Side-chain changes in a nanobody against an aminoglycoside acetyltransferase

A loop tryptophan, with aspartates close by, marks the site examined here on aminoglycoside N(6')-acetyltransferase type 1 from Klebsiella pneumoniae. The binder was a nanobody, and each variant was compared with the best design so far, called the reference. All structures and effects on binding were inferred by computation, and none was observed experimentally.

Target sequence: MSIQHFQTKLGITKYSIVTNSNDSVTLRLMTEHDLAMLYEWLNRSHIVEWWGGEEARPTLADVQEQYLPSVLAQESVTPYIAMLNGEPIGYAQSYVALGSGDGWWEEETDPGVRGIDQLLANASQLGKGLGTKLVRALVELLFNDPEVTKIQTDPSPSNLRAIRCYEKAGFERQGTVTTPDGPAVYMVQTRQAFERTRSVA

Starting nanobody: EVQLVESGGRLVRTGGSLRLSCAASGSRDLIKSMGWFRQAPGKEREVVALINVLDGSTWHADFVKGRFTISRDNAKNTVYLQMNSLKPEDTAVYYCAATGRLPRKVYWGQGTQVTVSS

Predicted structure:
């Protein structure tokens, strides 16, 4: 079975969400052929700003070793490239919370919980609602799988932009938790909450 | 590749002090945070203290209640755990850990034994 065929059998090949601005944000599976692009994105100043400046910049080899989709799959992580009008605009990933190990989500018992992480590649697109559209695309993609019951995020308490972005996308704060990354604001969107927002519009 | 090398674990008496250190190499890896975990015999590994390498913010578990302090050498990829007022229940293997920008990936050191005697 080829990598492309395997990805198609998982039902995650392409996903489209119609946006309010006539722009369509879609998600496609990342492949090894995206790694050079991801490397360049991770070295952009607005992204490096999060990661401690020049000393935190990854090499191409670092990205190829750590973000290879087969390596991520060993950790139950699925990587995506976010697309807008045919152009790559960002990186996203989902993970299975149950069984993460290494101090992650040790109390979780529901196999239907998924987590998400994302970034926007272009600084000029920050603060224009595009992050919220990307997060909503991820949420709809994940809830298309009937086994998914809840989606979670764990932004740093100091990342006010991310917290607000998740709130606009329908996530609610549940409190502060301790993770191997440090303190985080635990935020969730349940399937019930997701379905309610689509029904009441 | 991130490699973590701990040092400083030894036998100390109750009420004593000890400083652990952890040097990270392969600094081109995507490290977001570093910290200390411990595992006592028959228990699960638990987080002791964490430091965000980007902004320097720290977190300490309640069970160390100001007795332990994590710190970082700004010029080096080295973190320290200053352990004061040690108790027999602090006896454990102490592991240095680092998390990368890839969420959920944790790099571990080999561990250093701390034994607190009566």
């Amino acid at each position: 079975m080829s990598i492309q065929h395997f990805q198609t059998k998982l039902g995650i090949t392409k996903y489209s969400i119609v946006t309010n601005s006539n722009d369509s944000v879609t998600l496609r599976l990342m492949t090894e052929h995206d790694l050079a692009m991801l490397y360049e994105w991770l070295n952009r100043s607005h992204i490096v700003e999060w990661w401690g400046g020049e000393e935190a910049r990854p090499t191409l080899a670092d990205v190829q070793e750590q973000y290879l989709p087969s390596v991520l799959a060993q950790e139950s992580v699925t990587p995506y490239i976010a697309m807008l009008n045919g152009e790559p605009i960002g990186y996203a990933q989902s993970y299975v919370a149950l069984g993460s190990g290494d101090g992650w989500w040790e109390e979780e018992t529901d196999p239907g919980v998924r987590g998400i992480d994302q970034l926007l590649a272009n600084a000029s697109q920050l603060g224009k609602g595009l992050g919220t559209k990307l997060v909503r695309a991820l949420v709809e993609l994940l809830f298309n799988d009937p086994e998914v019951t809840k989606i979670q995020t764990d932004p740093s308490p100091s990342n006010l932009r991310a917290i607000r972005c998740y709130e606009k996308a329908g996530f609610e704060r549940q409190g502060t938790v301790t993770t191997p990354d440090g303190p985080a604001v635990y935020m969730v969107q349940t399937r019930q909450a997701f379905e309610r927002t689509r029904s009441v519009a | 590749e991130v490699q973590l090398v701990e040092s400083g674990g030894r036998l100390v008496r109750t009420g004593g002090s000890l400083r652990l250190s952890c040097a990270a190499s392969g600094s081109r890896d995507l490290i977001k945070s570093m910290g200390w975990f411990r595992q006592a015999p028959g228990k699960e590994r638990e987080v002791v203290a964490l430091i965000n390498v980007l902004d320097g913010s720290t977190w300490h578990a309640d069970f160390v209640k100001g007795r332990f302090t994590i710190s970082r050498d700004n010029a080096k990829n080295t973190v320290y755990l200053q352990m004061n007022s040690l108790k027999p229940e602090d006896t454990a293997v102490y592991y240095c850990a680092a998390t990368g920008r890839l969420p959920r990936k944790v790099y571990w050191g080999q561990g250093t034994q701390v034994t607190v005697s009566s």

Numbering runs sequentially along each chain and follows no antibody scheme. In the starting model, the nanobody's Arg104, in CDR3, lay against target Trp104 and formed salt bridges with target Asp117 and Asp154. The nanobody's Lys32, Ser33, Phe37 and Thr99 gathered around the target loop carrying Pro180 and Asp181.

1. Mutating lysine 32 to phenylalanine in CDR1 was expected to leave binding about the same. The ring kept contact with target Asp181 and reached target Trp51, but gave up the lysine's salt bridge to Asp181. The new packing may have offset the lost charge pair, and the starting design remained the reference.

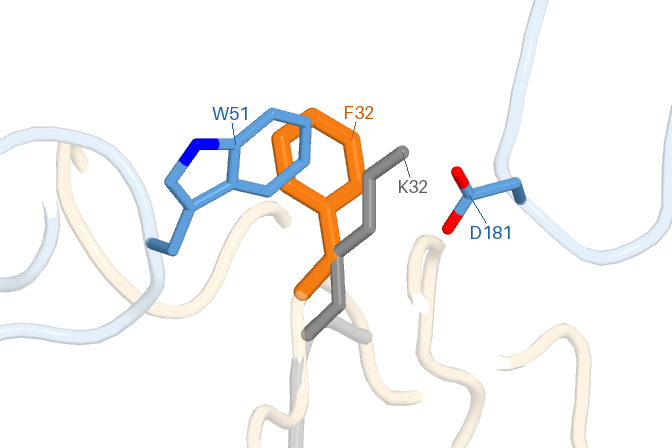
Lysine 32 to phenylalanine beside target Trp51 and Asp181, with the old side chain in gray, the new one in orange and target residues in blue. Only one of the repeated predictions is pictured each time, with dashes for its possible hydrogen bonds; only those that persist from model to model count as bonds in the text.

2. With serine 27 changed to alanine in CDR1, the variant was expected to be a comparable binder and was not kept. The serine had no consistent partner, and the alanine only grazed target Asp62, so the hydroxyl probably contributed little here.

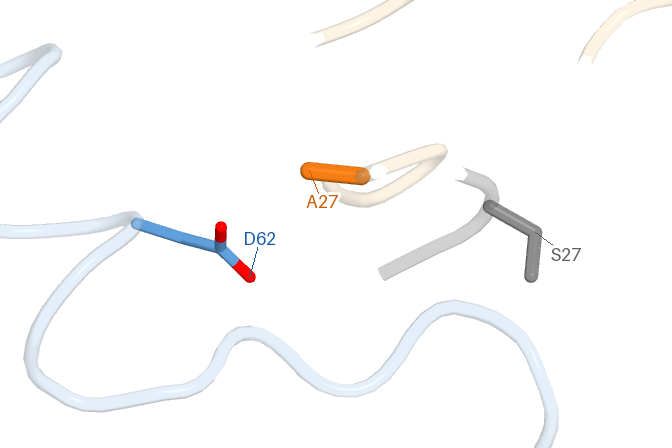
Serine 27 to alanine, shown with target Asp62.

3. Arginine 104 to methionine and valine 106 to isoleucine, both in CDR3, gave what was expected to be a far weaker binder. The variant could not be placed reliably on the target, leaving its contacts unknown. Methionine cannot replace the arginine's salt bridges to target Asp117 and Asp154, which is a plausible cause. The isoleucine, however, also added bulk where valine had met target Asp102 and Pro180, and the effects could not be separated.

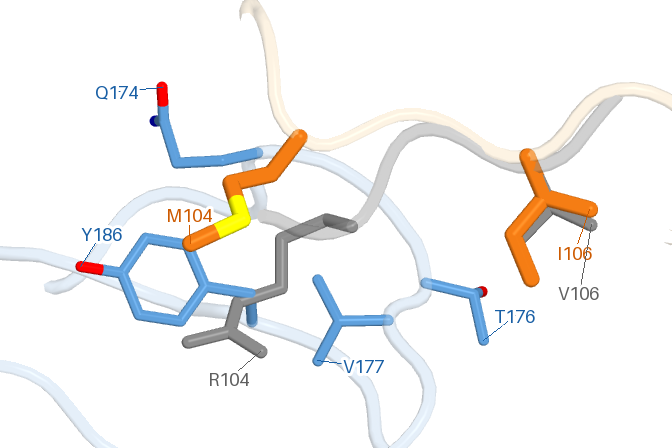
Arginine 104 to methionine and valine 106 to isoleucine, with the old binder laid onto the new pose near target Gln174, Thr176, Val177 and Tyr186.

4. Valine 106 to alanine made no appreciable difference to predicted binding, and valine stayed. The alanine still touched target Asp102 and Pro180, although the nanobody shifted and its CDR1 contacts rearranged. A methyl group appeared to be enough at this spot.

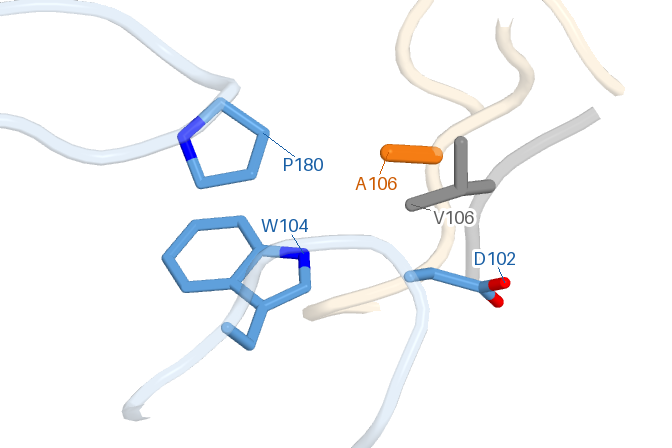
Valine 106 to alanine among target Asp102, Trp104 and Pro180.

5. The variant combining arginine 101 to phenylalanine with proline 103 to serine, in CDR3, was expected to be a stronger binder and became the reference. The arginine had rested on target Trp51. The phenylalanine kept that contact, reached target Leu42 and made a backbone hydrogen bond to target Tyr67. Position 103 stayed peripheral, brushing target Gln93 before and Gln66 and Tyr67 afterwards. An aromatic ring plausibly suited this nonpolar patch, but removing the proline may also have relaxed the loop, so the gain belonged to the pair.

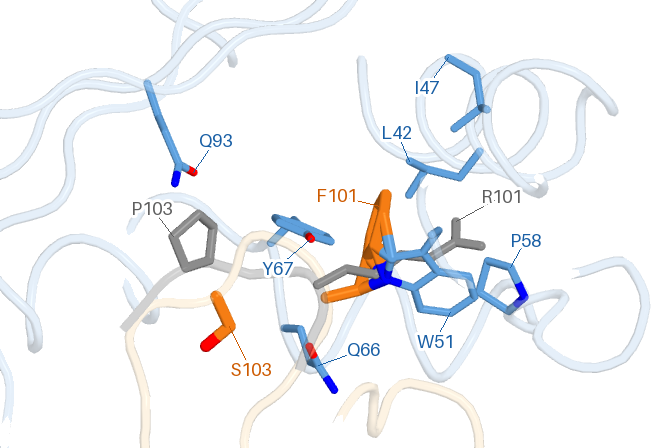
Arginine 101 to phenylalanine and proline 103 to serine, with target Leu42, Trp51, Gln66, Tyr67 and Gln93.

6. Aspartate 29 to serine in CDR1 was expected to make a much stronger binder, and it was carried forward. The aspartate had made only glancing contact with target Asp62, a residue of the same charge. The serine hydrogen-bonded to Asp62 and settled against target Ala56 and Pro58. The likely benefit was that a small hydrogen-bond donor replaced a repelling carboxylate.

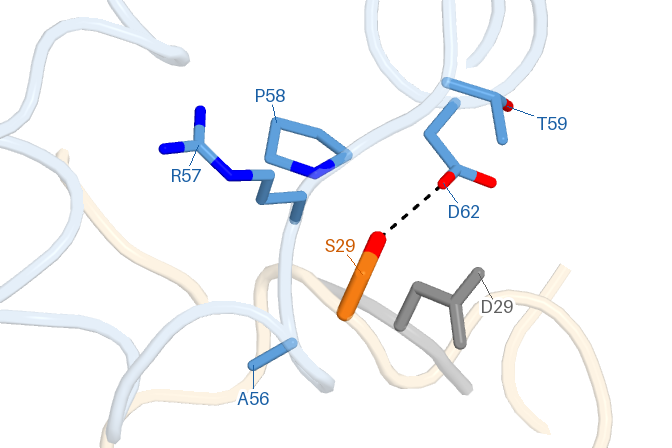
Aspartate 29 to serine near target Ala56, Pro58 and Asp62.

7. Changing leucine 102 to tyrosine in CDR3 produced a variant expected to be a far weaker binder. The leucine had lain against target Tyr91 and Leu119, with a backbone hydrogen bond to target Gln93. The tyrosine kept these and added target Tyr67, Asp117 and Gln118, while the nanobody's Val106 lost target Pro180. The contacts did not readily explain so large a loss, though the ring may have crowded the pocket beside Asp117, a partner of the nanobody's Arg104.

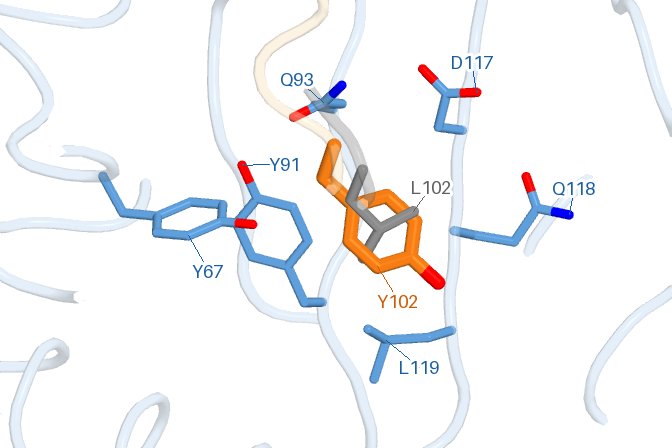
Leucine 102 to tyrosine among target Tyr67, Tyr91, Asp117 and Leu119.

8. Tryptophan 59 to leucine in CDR2 was expected to give an equally good binder, and the reference stood. Both side chains covered target Thr178 and Pro183, suggesting that this patch accepted a nonpolar partner without needing a whole indole ring.

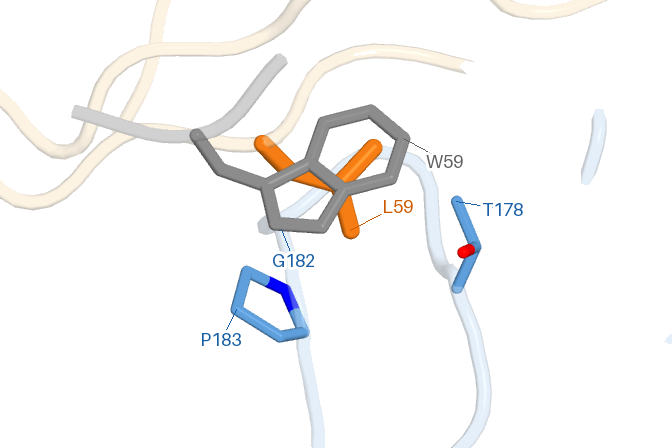
Tryptophan 59 to leucine beside target Thr178, Gly182 and Pro183.

9. After mutation of glycine 100 to lysine in CDR3, the nanobody was expected to be a stronger binder and became the new reference. The glycine had made no lasting contact, whereas the lysine lay along target Gln66. The nanobody's Leu30 also gained target Tyr67, and its Ser33 engaged target Pro180 and Asp181. No salt bridge appeared, so the gain may have come from added packing, perhaps helped by a positive charge near an acidic surface.

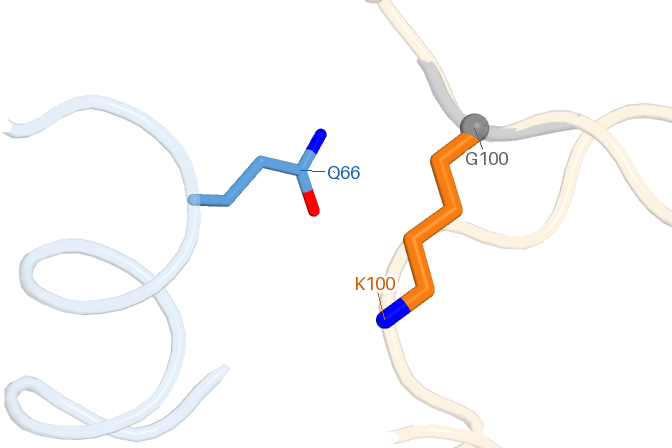
Glycine 100 to lysine, shown with target Gln66.

10. Leucine 102 to glutamine left predicted binding essentially unchanged and was not adopted. The glutamine lost target Leu119 but kept target Tyr91, touched Asp117 and hydrogen-bonded to Tyr67, while its backbone bonded to Gln93. A polar side chain of roughly leucine's size could apparently trade some nonpolar contact for hydrogen bonding.

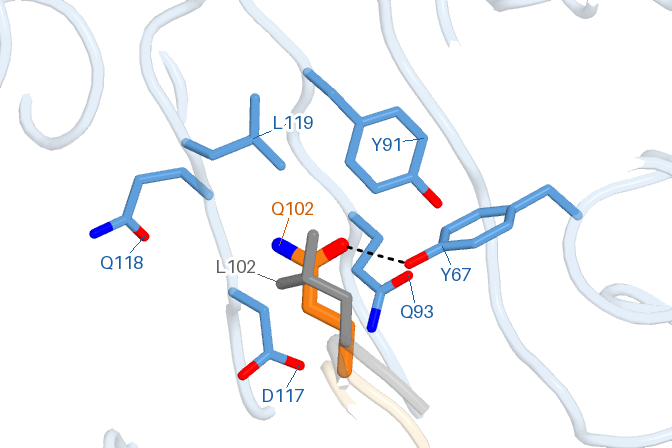
Leucine 102 to glutamine among target Tyr67, Tyr91, Gln93, Asp117 and Leu119.

11. With leucine 30 mutated to phenylalanine in CDR1, the variant was expected to be neither a stronger nor a weaker binder, and leucine stayed. The ring retained target Trp51, Pro58 and Tyr67 and extended to Leu42, Asp62, Val63 and Gln66. Meanwhile the nanobody's Lys100 lost target Gln66 and its Phe37 lost target Pro180, which may have cancelled any local gain.

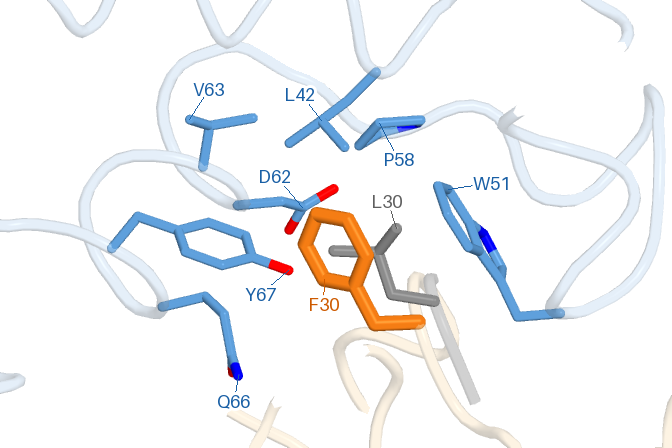
Leucine 30 to phenylalanine with target Leu42, Trp51, Pro58, Gln66 and Tyr67.

12. Valine 106 to leucine was expected to yield a weaker binder. The leucine kept target Asp102 and Pro180 and also reached target Trp104, so no lost contact accounted for the result. Since alanine had been tolerated, the longer side chain may have intruded on the tryptophan against which the nanobody's Arg104 lay.

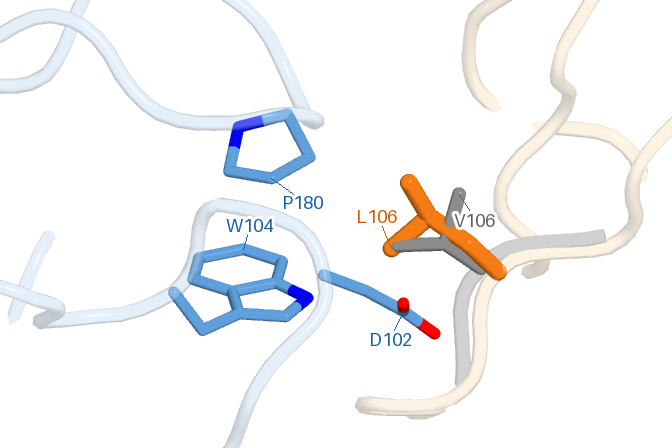
Valine 106 to leucine among target Asp102, Trp104 and Pro180.

13. The variant carrying leucine 102 to serine was expected to be a weaker binder. The serine hydrogen-bonded to target Tyr67 and, through its backbone, to target Gln93, but no longer reached target Tyr91 or Leu119. Glutamine had made the same hydrogen bonds without penalty, which suggested that serine was too short to fill the pocket.

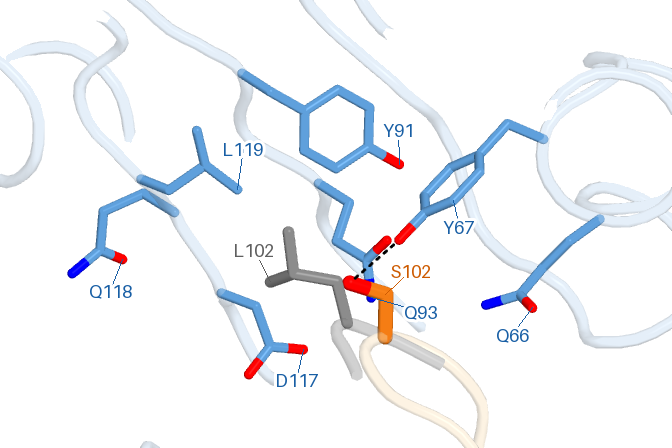
Leucine 102 to serine with target Tyr67, Tyr91, Gln93 and Leu119.

14. Leucine 30 to serine together with leucine 102 to alanine was expected to make a weaker binder. Position 30 kept target Trp51 but lost Pro58 and Tyr67, while position 102 kept target Tyr67 but lost Tyr91 and Leu119. The nanobody's Phe101 also left target Leu42. Both mutations removed nonpolar surface, and this variant alone could not apportion the loss.

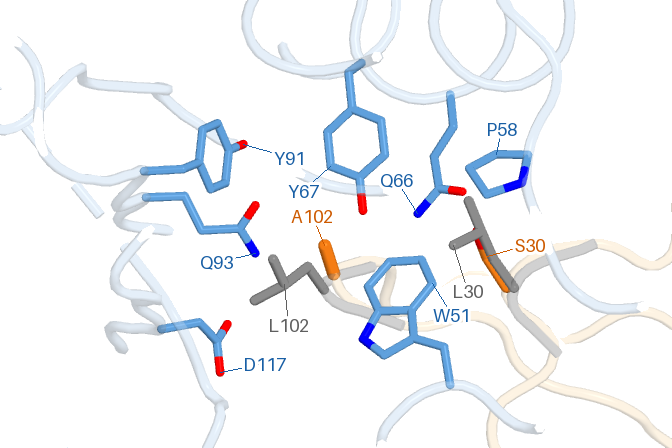
Leucine 102 to alanine and leucine 30 to serine, with target Trp51, Pro58, Tyr67 and Tyr91.

15. Leucine 30 to serine by itself was expected to give a binder on a par with the reference, which was retained. The serine still touched target Trp51, and a main-chain hydrogen bond with target Ala56 may have made up for the lost packing. This pointed to alanine 102 as the likelier cause of the preceding loss.

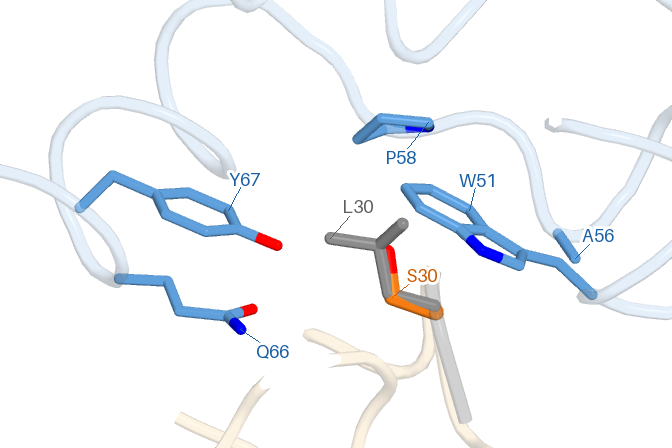
Leucine 30 to serine near target Trp51, Ala56, Pro58 and Tyr67.

16. Pairing leucine 30 to serine with lysine 32 to asparagine left expected binding about level, and neither was kept. The serine behaved as it had alone, and the asparagine replaced the salt bridge to target Asp181 with a hydrogen bond. As with phenylalanine earlier, the charge at position 32 seemed dispensable.

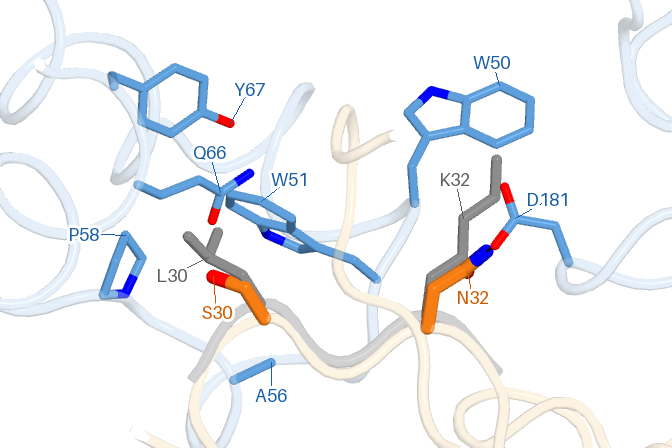
Leucine 30 to serine and lysine 32 to asparagine, with target Trp51, Ala56 and Asp181.

17. When leucine 30 to serine was combined with leucine 54 to glycine in CDR2, the result was expected to be a weaker binder. The nanobody's Leu54 had leaned on target Glu49 and Trp50, whereas the glycine found no stable partner. Its Ser30 kept the main-chain bond to target Ala56 but lost target Trp51. Because the serine alone had been neutral, the glycine was the probable cause, through lost packing or a looser loop.

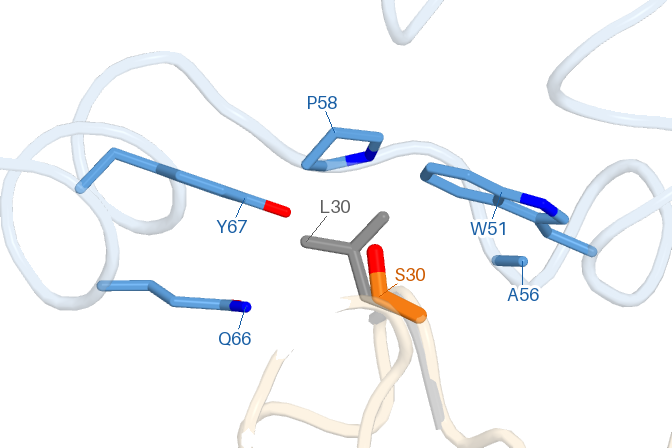
Leucine 30 to serine, shown with target Trp51, Ala56, Pro58 and Tyr67.

18. Leucine 54 to tyrosine with valine 106 to arginine was expected to produce a far weaker binder. The tyrosine kept target Trp50, lost Glu49 and hydrogen-bonded to Ser156. The arginine bonded to the backbone of target Asp102, but the nanobody's Trp108 lost its own hydrogen bond to that aspartate, and its Ser33 and Phe37 let go of target Pro180. Crowding at 106 would fit the earlier leucine result, although neither mutation was tested alone.

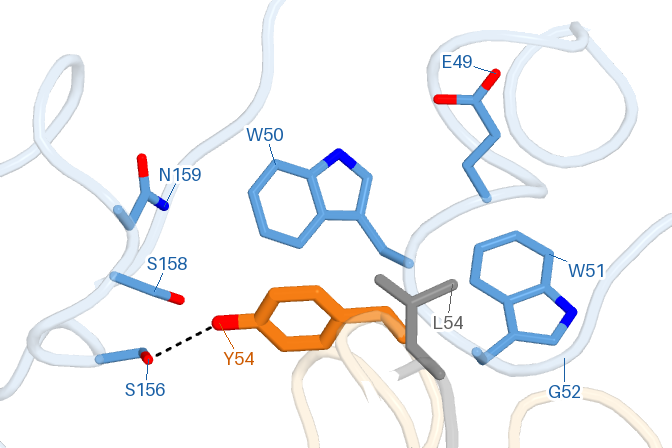
Leucine 54 to tyrosine near target Glu49, Trp50 and Ser156.

The best design was variant 9, which carried aspartate 29 to serine, glycine 100 to lysine, arginine 101 to phenylalanine and proline 103 to serine. It was expected to be a far stronger binder than the starting nanobody, and its interface was modelled with confidence.

Final nanobody: EVQLVESGGRLVRTGGSLRLSCAASGSRSLIKSMGWFRQAPGKEREVVALINVLDGSTWHADFVKGRFTISRDNAKNTVYLQMNSLKPEDTAVYYCAATKFLSRKVYWGQGTQVTVSS

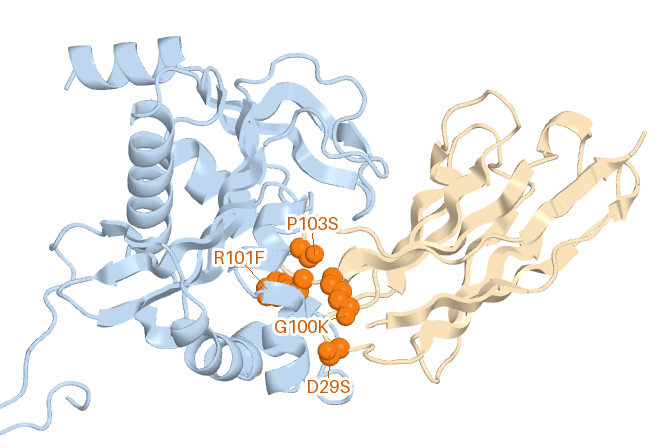
The final complex, with the target in pale blue, the nanobody in pale orange and side chains that differ from the start as orange spheres.

The predictions favored an interface built around CDR3. In the best design, the nanobody's Arg104 lay against target Trp104 and paired with target Asp117 and Asp154. Its Phe101, introduced together with Ser103, sat among target Leu42, Ile47, Trp50, Trp51 and Leu119, and its Lys100 reached target Gln66. Binder position 102 did best with a medium-sized side chain, leucine or glutamine, and position 106 with a small one, valine or alanine. Outside CDR3, the models preferred serine at 29, facing target Asp62, and probably leucine at 54, against target Trp50. Binder positions 27, 30, 32 and 59 appeared more forgiving.

The predictions argued against an acidic side chain at binder position 29, a bulky or very short one at 102, and anything larger than valine at 106. On the less direct evidence of paired mutations, they also discouraged removing the nanobody's Arg104 or Leu54. Added contacts alone were a poor guide, and the models favored side chains whose size and charge matched the surface they faced.